A phenylalanine on one of the target's helices marked the middle of the site, with a tyrosine beside it and arginines on either flank. The target was an HTH merR-type domain-containing protein from Pseudomonadota, and its partner was a 64-residue minibinder. All structures and binding changes here came from a prediction model, and none was measured.

Target sequence: MPANRSNSRTPRARKIGEVAAGLGTTARTLRFYEEQGLVRPARSAQGTRRYSDAEVERFAAILDLARLGIPLKTIRVLAHARPGSASGDDASREVSAQLAALDQAVKDIQQRCGQLRQHIQRADRLVRRCFDCPNPPSQQGCPKCPVAENLHTVPLLALIWDPGTGRHGLGP

Starting binder: MFVNQENADRALELYEELARRIASRSSGRSASDDERLERAAEAVTEVISGQVDDVDAFFAEFLR

A model of the two together, with the target as the first chain:
Amino acid sequence: MPANRSNSRTPRARKIGEVAAGLGTTARTLRFYEEQGLVRPARSAQGTRRYSDAEVERFAAILDLARLGIPLKTIRVLAHARPGSASGDDASREVSAQLAALDQAVKDIQQRCGQLRQHIQRADRLVRRCFDCPNPPSQQGCPKCPVAENLHTVPLLALIWDPGTGRHGLGP
Amino acid sequence: MFVNQENADRALELYEELARRIASRSSGRSASDDERLERAAEAVTEVISGQVDDVDAFFAEFLR
Repeated sequence: MPANRSNSRTPRARKIGEVAAGLGTTARTLRFYEEQGLVRPARSAQGTRRYSDAEVERFAAILDLARLGIPLKTIRVLAHARPGSASGDDASREVSAQLAALDQAVKDIQQRCGQLRQHIQRADRLVRRCFDCPNPPSQQGCPKCPVAENLHTVPLLALIWDPGTGRHGLGP
Repeated sequence: MFVNQENADRALELYEELARRIASRSSGRSASDDERLERAAEAVTEVISGQVDDVDAFFAEFLR
């Protein structure tokens, strides 16, 4: 039964550097989350921090949320919802409420990403009209530029088609 | 989401410096110190998400 290339047939107690590399982050970042009480790994007999697969998965979940801009206090509330509750009923209700709030936050992000993807696709379709265009890239050189005439429908191109600080792509 | 690891590392250096300054104060750690550390920890997460391009400017408030 093959595992992924990092997986062996023995328990995978990894050092922090290996975990950080696998998650696309740094050991300093992982230690920060540990210091925030979000992960508590066992230490080896020599005091070296070693991380089980479960602890690595916990780091991965934290990073997924952080990379989406979810606040640390929200991540902390999620991490402590069950152990901070007086009963299984209290824990399950608190976790459910926190998951609903998280789902709404992620849904808002998803909607914004979807809108941006549509803007990217429209921008590309417009720019492709200028393939093989011999005109200089300016209002004077291309006064009927199909991209410039349609910028109001593609806000992303306002950045790209006039990339300076002003209303011109030419210097003074 | 693109995480700038250099920016994240710098933010953590600044956070650790704040923690060291607070720990070294002879008056002890106040409730406002706890709030500063909490806000600085949130700021680290904002840097990790890629929302901050000038980390030193962003952290200047916490280190004054």

That phenylalanine, Phe32, was met by binder Leu12 and Tyr15 from helix 1 and by Ala41 and Val44 from helix 2. Each mutant carried one swap in the binder and was compared with the parent sequence, the best design up to that point.

The first swap, I48Q, replaced a helix 2 isoleucine that lay against target Tyr33. The predicted binding outlook was strongly positive. Gln48 rested on target Ala66, while binder Thr45 now packed against Tyr33 and hydrogen-bonded to it. Replacing a branched hydrocarbon with a flexible polar side chain may have let the helix settle closer around the tyrosine. This mutant became the parent sequence.

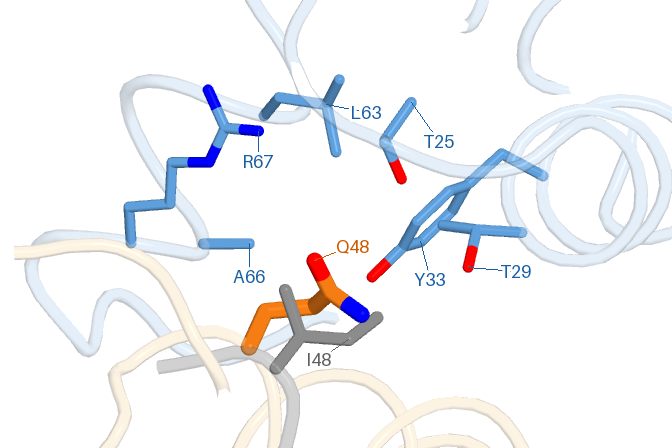
I48Q near target Tyr33 and Ala66, with the old side chain gray, the new one orange and target residues blue. Throughout, dashed lines are the polar contacts of just the one model drawn; only those that persist from model to model count as bonds in the text.

A41I enlarged a helix 2 alanine that touched target Phe32. With this swap, the binder was predicted to bind far worse. No reliable pose emerged, so new contacts could not be read, but the space beside the ring was probably too tight for isoleucine.

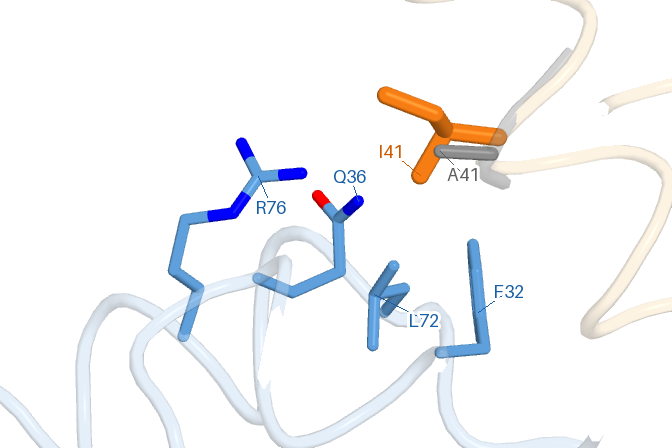
A41I with target Phe32, Gln36, Leu72 and Arg76.

E42Y changed a helix 2 glutamate that leaned on target Pro71 and Leu72 and hydrogen-bonded to the backbone of Leu72 and Lys73. Engineered into the parent sequence, it greatly loosened predicted binding. The model could not place this mutant with confidence. A carboxylate suits the exposed backbone NH groups at the start of a helix, and tyrosine presumably could not cap them in the same way.

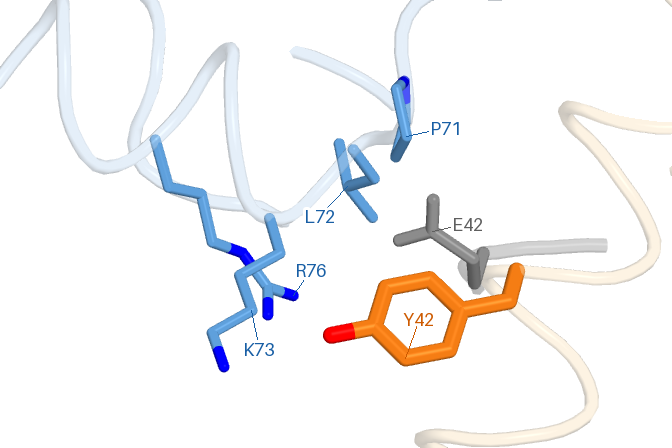
E42Y with target Pro71, Leu72, Lys73 and Arg76.

Q48D put aspartate in place of the glutamine resting on target Ala66. The computed outlook was strongly negative, and the pose was uncertain. Aspartate is shorter and charged, and may have been costly to shield from water there.

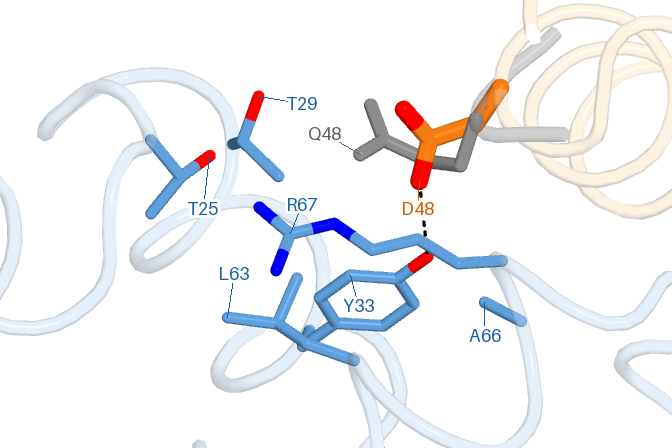
Q48D with target Tyr33, Leu63, Ala66 and Arg67.

A8L altered a helix 1 alanine with no consistent target contact. The mutant was expected to bind worse. Leu8 only grazed target Thr29, and the hydrogen bond to target Tyr33 passed from binder Thr45 to Gln48. The added bulk may have nudged the binder out of position while offering little packing in return.

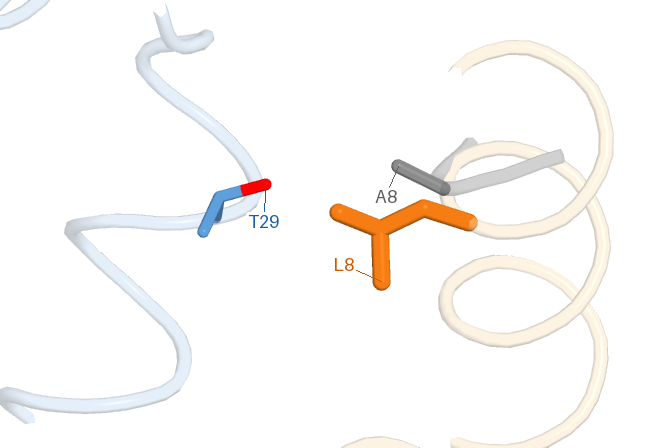
A8L beside target Thr29.

Q48F exchanged the glutamine on target Ala66 for an aromatic ring. It sharply weakened modelled binding. Phe48 touched target Thr29, Phe32 and Tyr33, but binder Thr45 moved onto Phe32, losing its hydrogen bond and its packing on Tyr33 and Ala66. The ring's new contacts apparently did not repay that disruption.

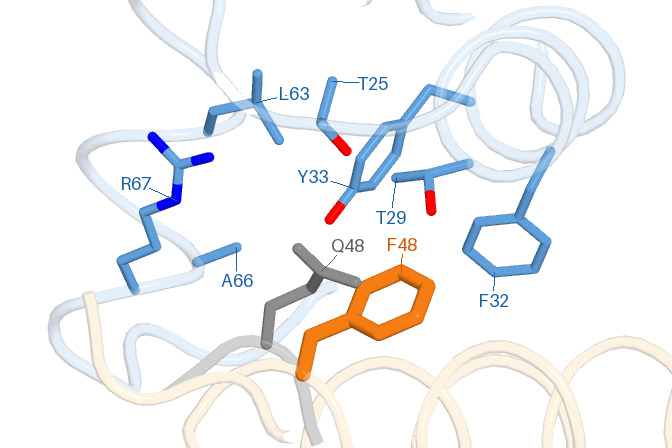
Q48F with target Thr29, Phe32, Tyr33 and Ala66.

E38P replaced a helix 2 glutamate that formed a salt bridge with target Arg76. The predicted outlook was very poor. Pro38 made no lasting contact, binder Glu42 left target Pro71, and binder Thr45 came off target Tyr33. Proline both removes the charge and constrains the backbone, so the salt bridge could not be singled out as the cause.

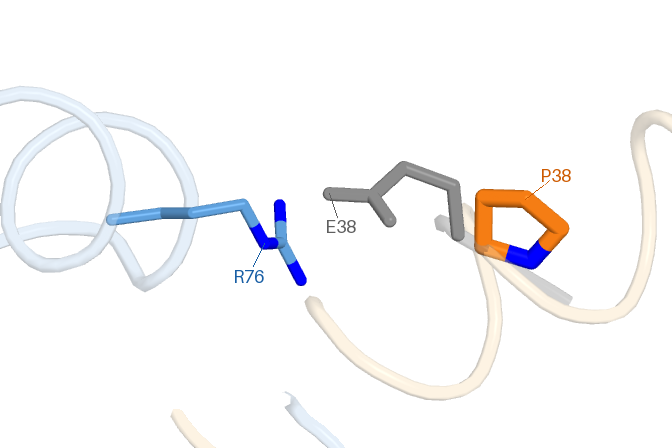
E38P beside target Arg76.

Q48L swapped the glutamine against target Ala66 for a nonpolar residue of similar size. Carrying it, the binder was predicted to bind much worse. Leu48 lay on target Thr29 and Tyr33, and binder Thr45 again lost Tyr33 and Ala66. Isoleucine, phenylalanine and leucine had each occupied the tyrosine themselves, and aspartate had also fared badly, suggesting that this position needed a neutral polar side chain that left Tyr33 to Thr45.

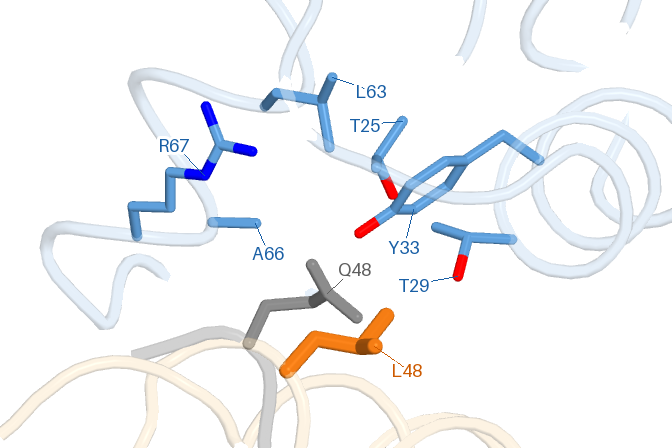
Q48L with target Thr29, Tyr33 and Ala66.

L12I reshaped the helix 1 leucine that sat against target Arg28, Thr29 and Phe32. This swap tightened predicted binding. Ile12 kept the same three partners, while binder Gln5 and Asp9 both gained packing on target Thr26, with Asp9 also hydrogen-bonding to it. Moving the branch closer to the backbone may have seated helix 1 better against that loop. The mutant, now holding I48Q and L12I, became the parent sequence.

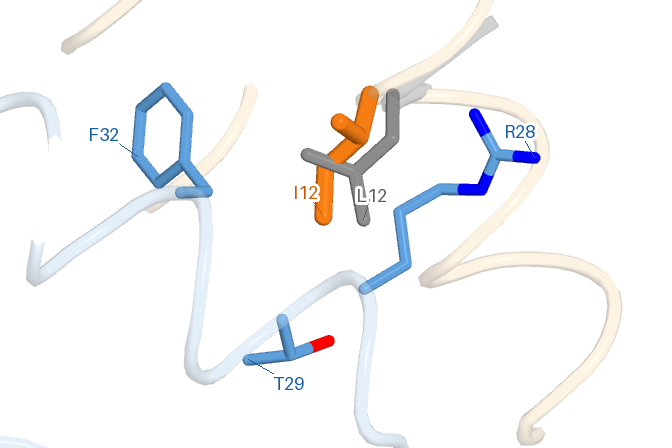
L12I with target Arg28, Thr29 and Phe32.

F2Y added a hydroxyl to a phenylalanine in the binder's N-terminal loop, which touched target Arg67. The computed outlook was neutral. Tyr2 held no steady contact, so the ring's hold on the arginine probably mattered little. The parent sequence was kept.

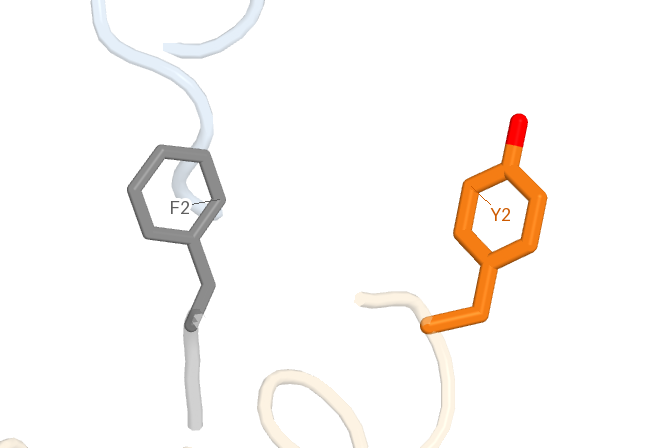
F2Y, with the old binder laid onto the new pose and no target residue near enough to draw.

A19K placed a lysine at a helix 1 position that had no regular contact with the target. The mutant was expected to bind about equally well. Lys19 paired with target Glu35, but the salt bridge between binder Glu16 and target Arg28 disappeared. One ion pair seemed to offset the other, and the swap was not carried forward.

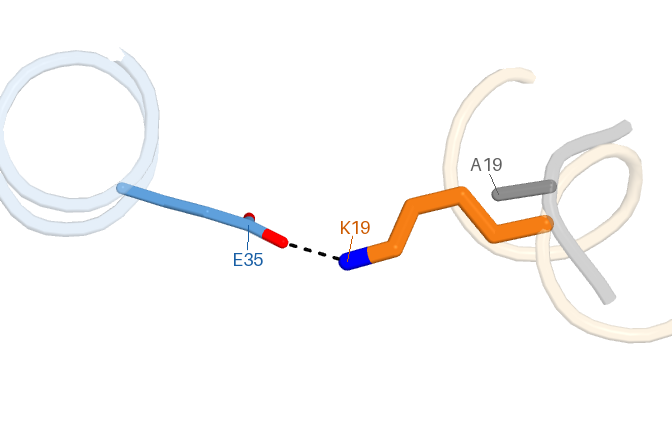
A19K beside target Glu35.

Q5E put a negative charge on the helix 1 glutamine that rested against target Thr26. It loosened modelled binding. Glu5 packed on and hydrogen-bonded to target Thr25 and paired with target Arg67, and binder Asp9 gained a salt bridge to target Arg28. However, binder Thr45 lost its hydrogen bond to target Tyr33. The new charge pairs may have pulled the binder away from a better central fit.

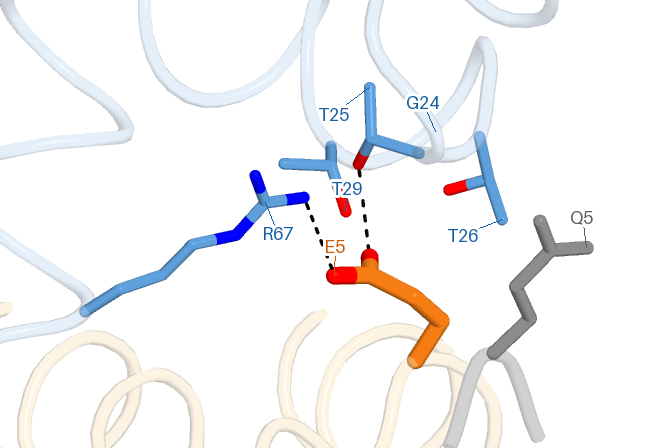
Q5E with target Thr25, Thr26 and Arg67.

E42W brought tryptophan to the position where glutamate held target Pro71, Leu72 and the backbone of Leu72 and Lys73. The predicted outlook was strongly negative. As with tyrosine, no trustworthy pose resulted. Both rings added bulk and removed the carboxylate, and either change could have been responsible.

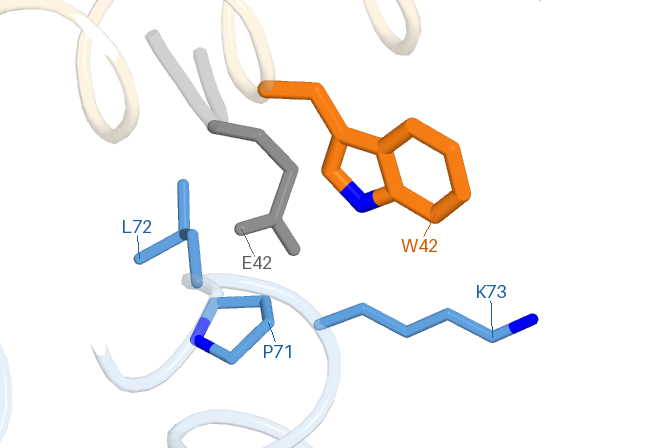
E42W with target Pro71, Leu72 and Lys73.

Q5L made the glutamine on target Thr26 nonpolar. With it, the binder was predicted to bind about as well as before. Leu5 covered target Thr25 and Thr26. Taken with Q5E, this suggested that the position accepted uncharged side chains that stayed on Thr26 and had no need of an amide. The parent sequence stood.

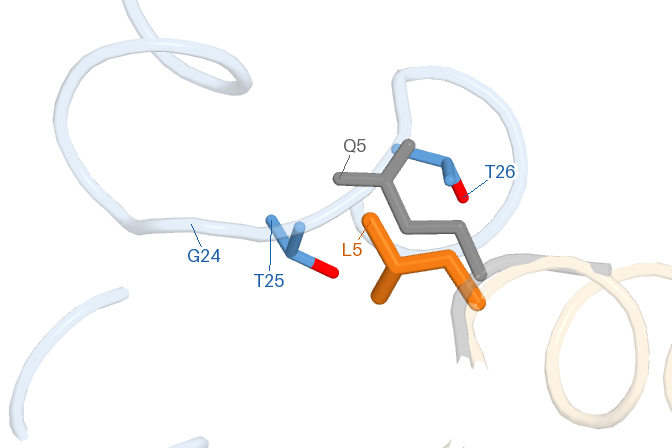
Q5L with target Gly24, Thr25 and Thr26.

D9Y replaced the helix 1 aspartate that hydrogen-bonded to target Thr26 and packed against Thr26 and Arg28. The swap severely weakened predicted binding. Tyr9 lay on Arg28 and hydrogen-bonded to it but no longer touched Thr26. A short carboxylate probably fitted the threonine and the neighbouring positive charge better than a long ring could.

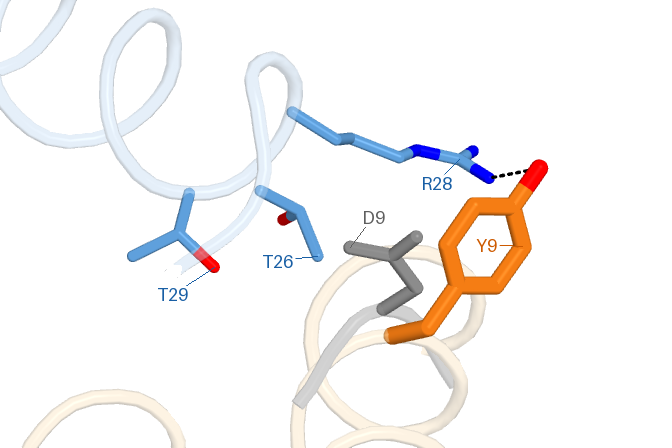
D9Y with target Thr26, Arg28 and Thr29.

E13D shortened a helix 1 glutamate that by then only brushed target Arg28. The computed outlook was neutral. Asp13 formed a salt bridge with the arginine, which perhaps added little because binder Asp9 and Glu16 were already nearby. The swap was not kept.

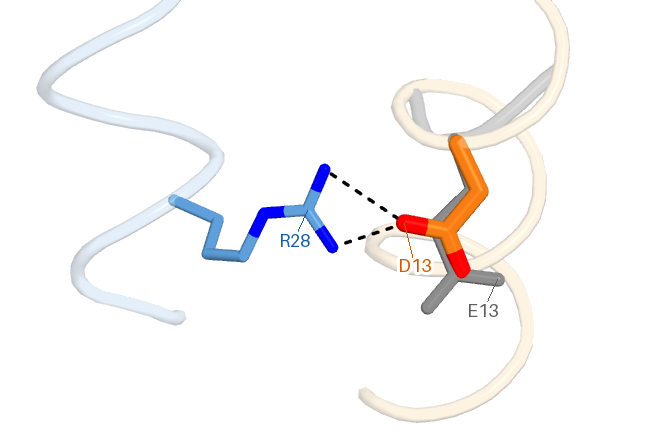
E13D beside target Arg28.

T45H changed the helix 2 threonine that hydrogen-bonded to target Tyr33 and packed on Tyr33, Ala66 and Leu72. The mutant was expected to bind about equally well. His45 retained all those contacts, reached target Pro71 and added a hydrogen bond to the backbone of target Ile70. Keeping the bond to Tyr33 may explain the tolerance, though the contacts did not explain why the extra ones brought no gain. The parent sequence was retained.

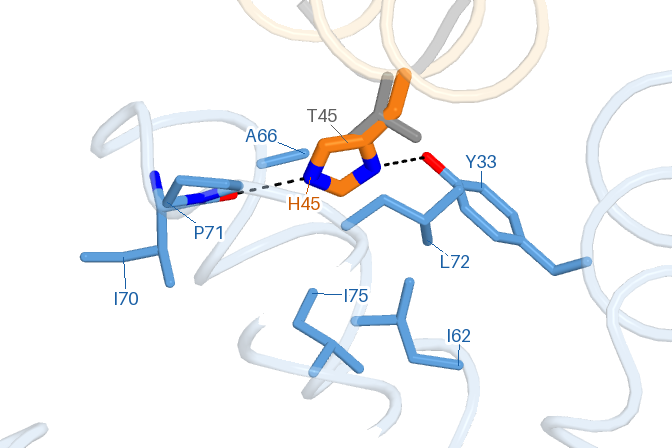
T45H with target Tyr33, Ala66, Ile70, Pro71 and Leu72.

The best design overall carried I48Q and L12I. It had a confidently modelled interface and was predicted to bind far better than the starting binder.

Final binder: MFVNQENADRAIELYEELARRIASRSSGRSASDDERLERAAEAVTEVQSGQVDDVDAFFAEFLR

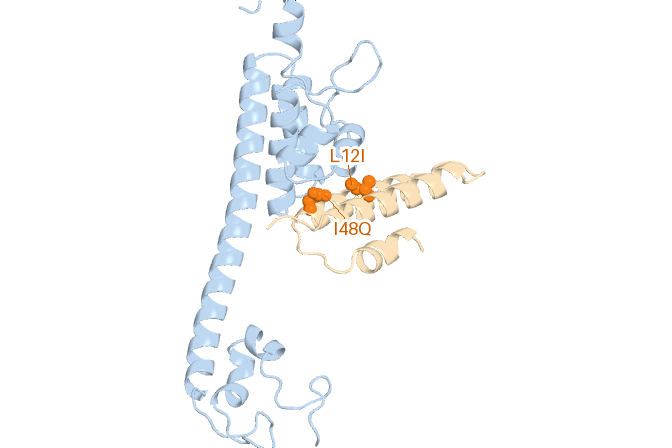
The final complex, with the target pale blue, the binder pale orange and the side chains that differ from the start as orange spheres.

Taken together, the predictions favored a close nonpolar fit around target Phe32, with isoleucine at binder position 12 and a small alanine at 41, alongside the untested Tyr15 and Val44. At target Tyr33 they favored a hydrogen bond from position 45, by threonine or histidine, with neutral glutamine at 48 resting on target Ala66. On the flanks they favored Glu42 against the backbone of target Leu72 and Lys73, Asp9 on target Thr26, and an uncharged residue at position 5.

The predictions disfavored extra bulk at binder positions 8 and 41, aromatic rings at 9 and 42, proline at 38, glutamate at 5, and hydrophobic residues or aspartate at 48. Added salt bridges at the rim brought no predicted gain, and every modelled pose that lost the hydrogen bond from position 45 to target Tyr33 fared worse than its parent sequence.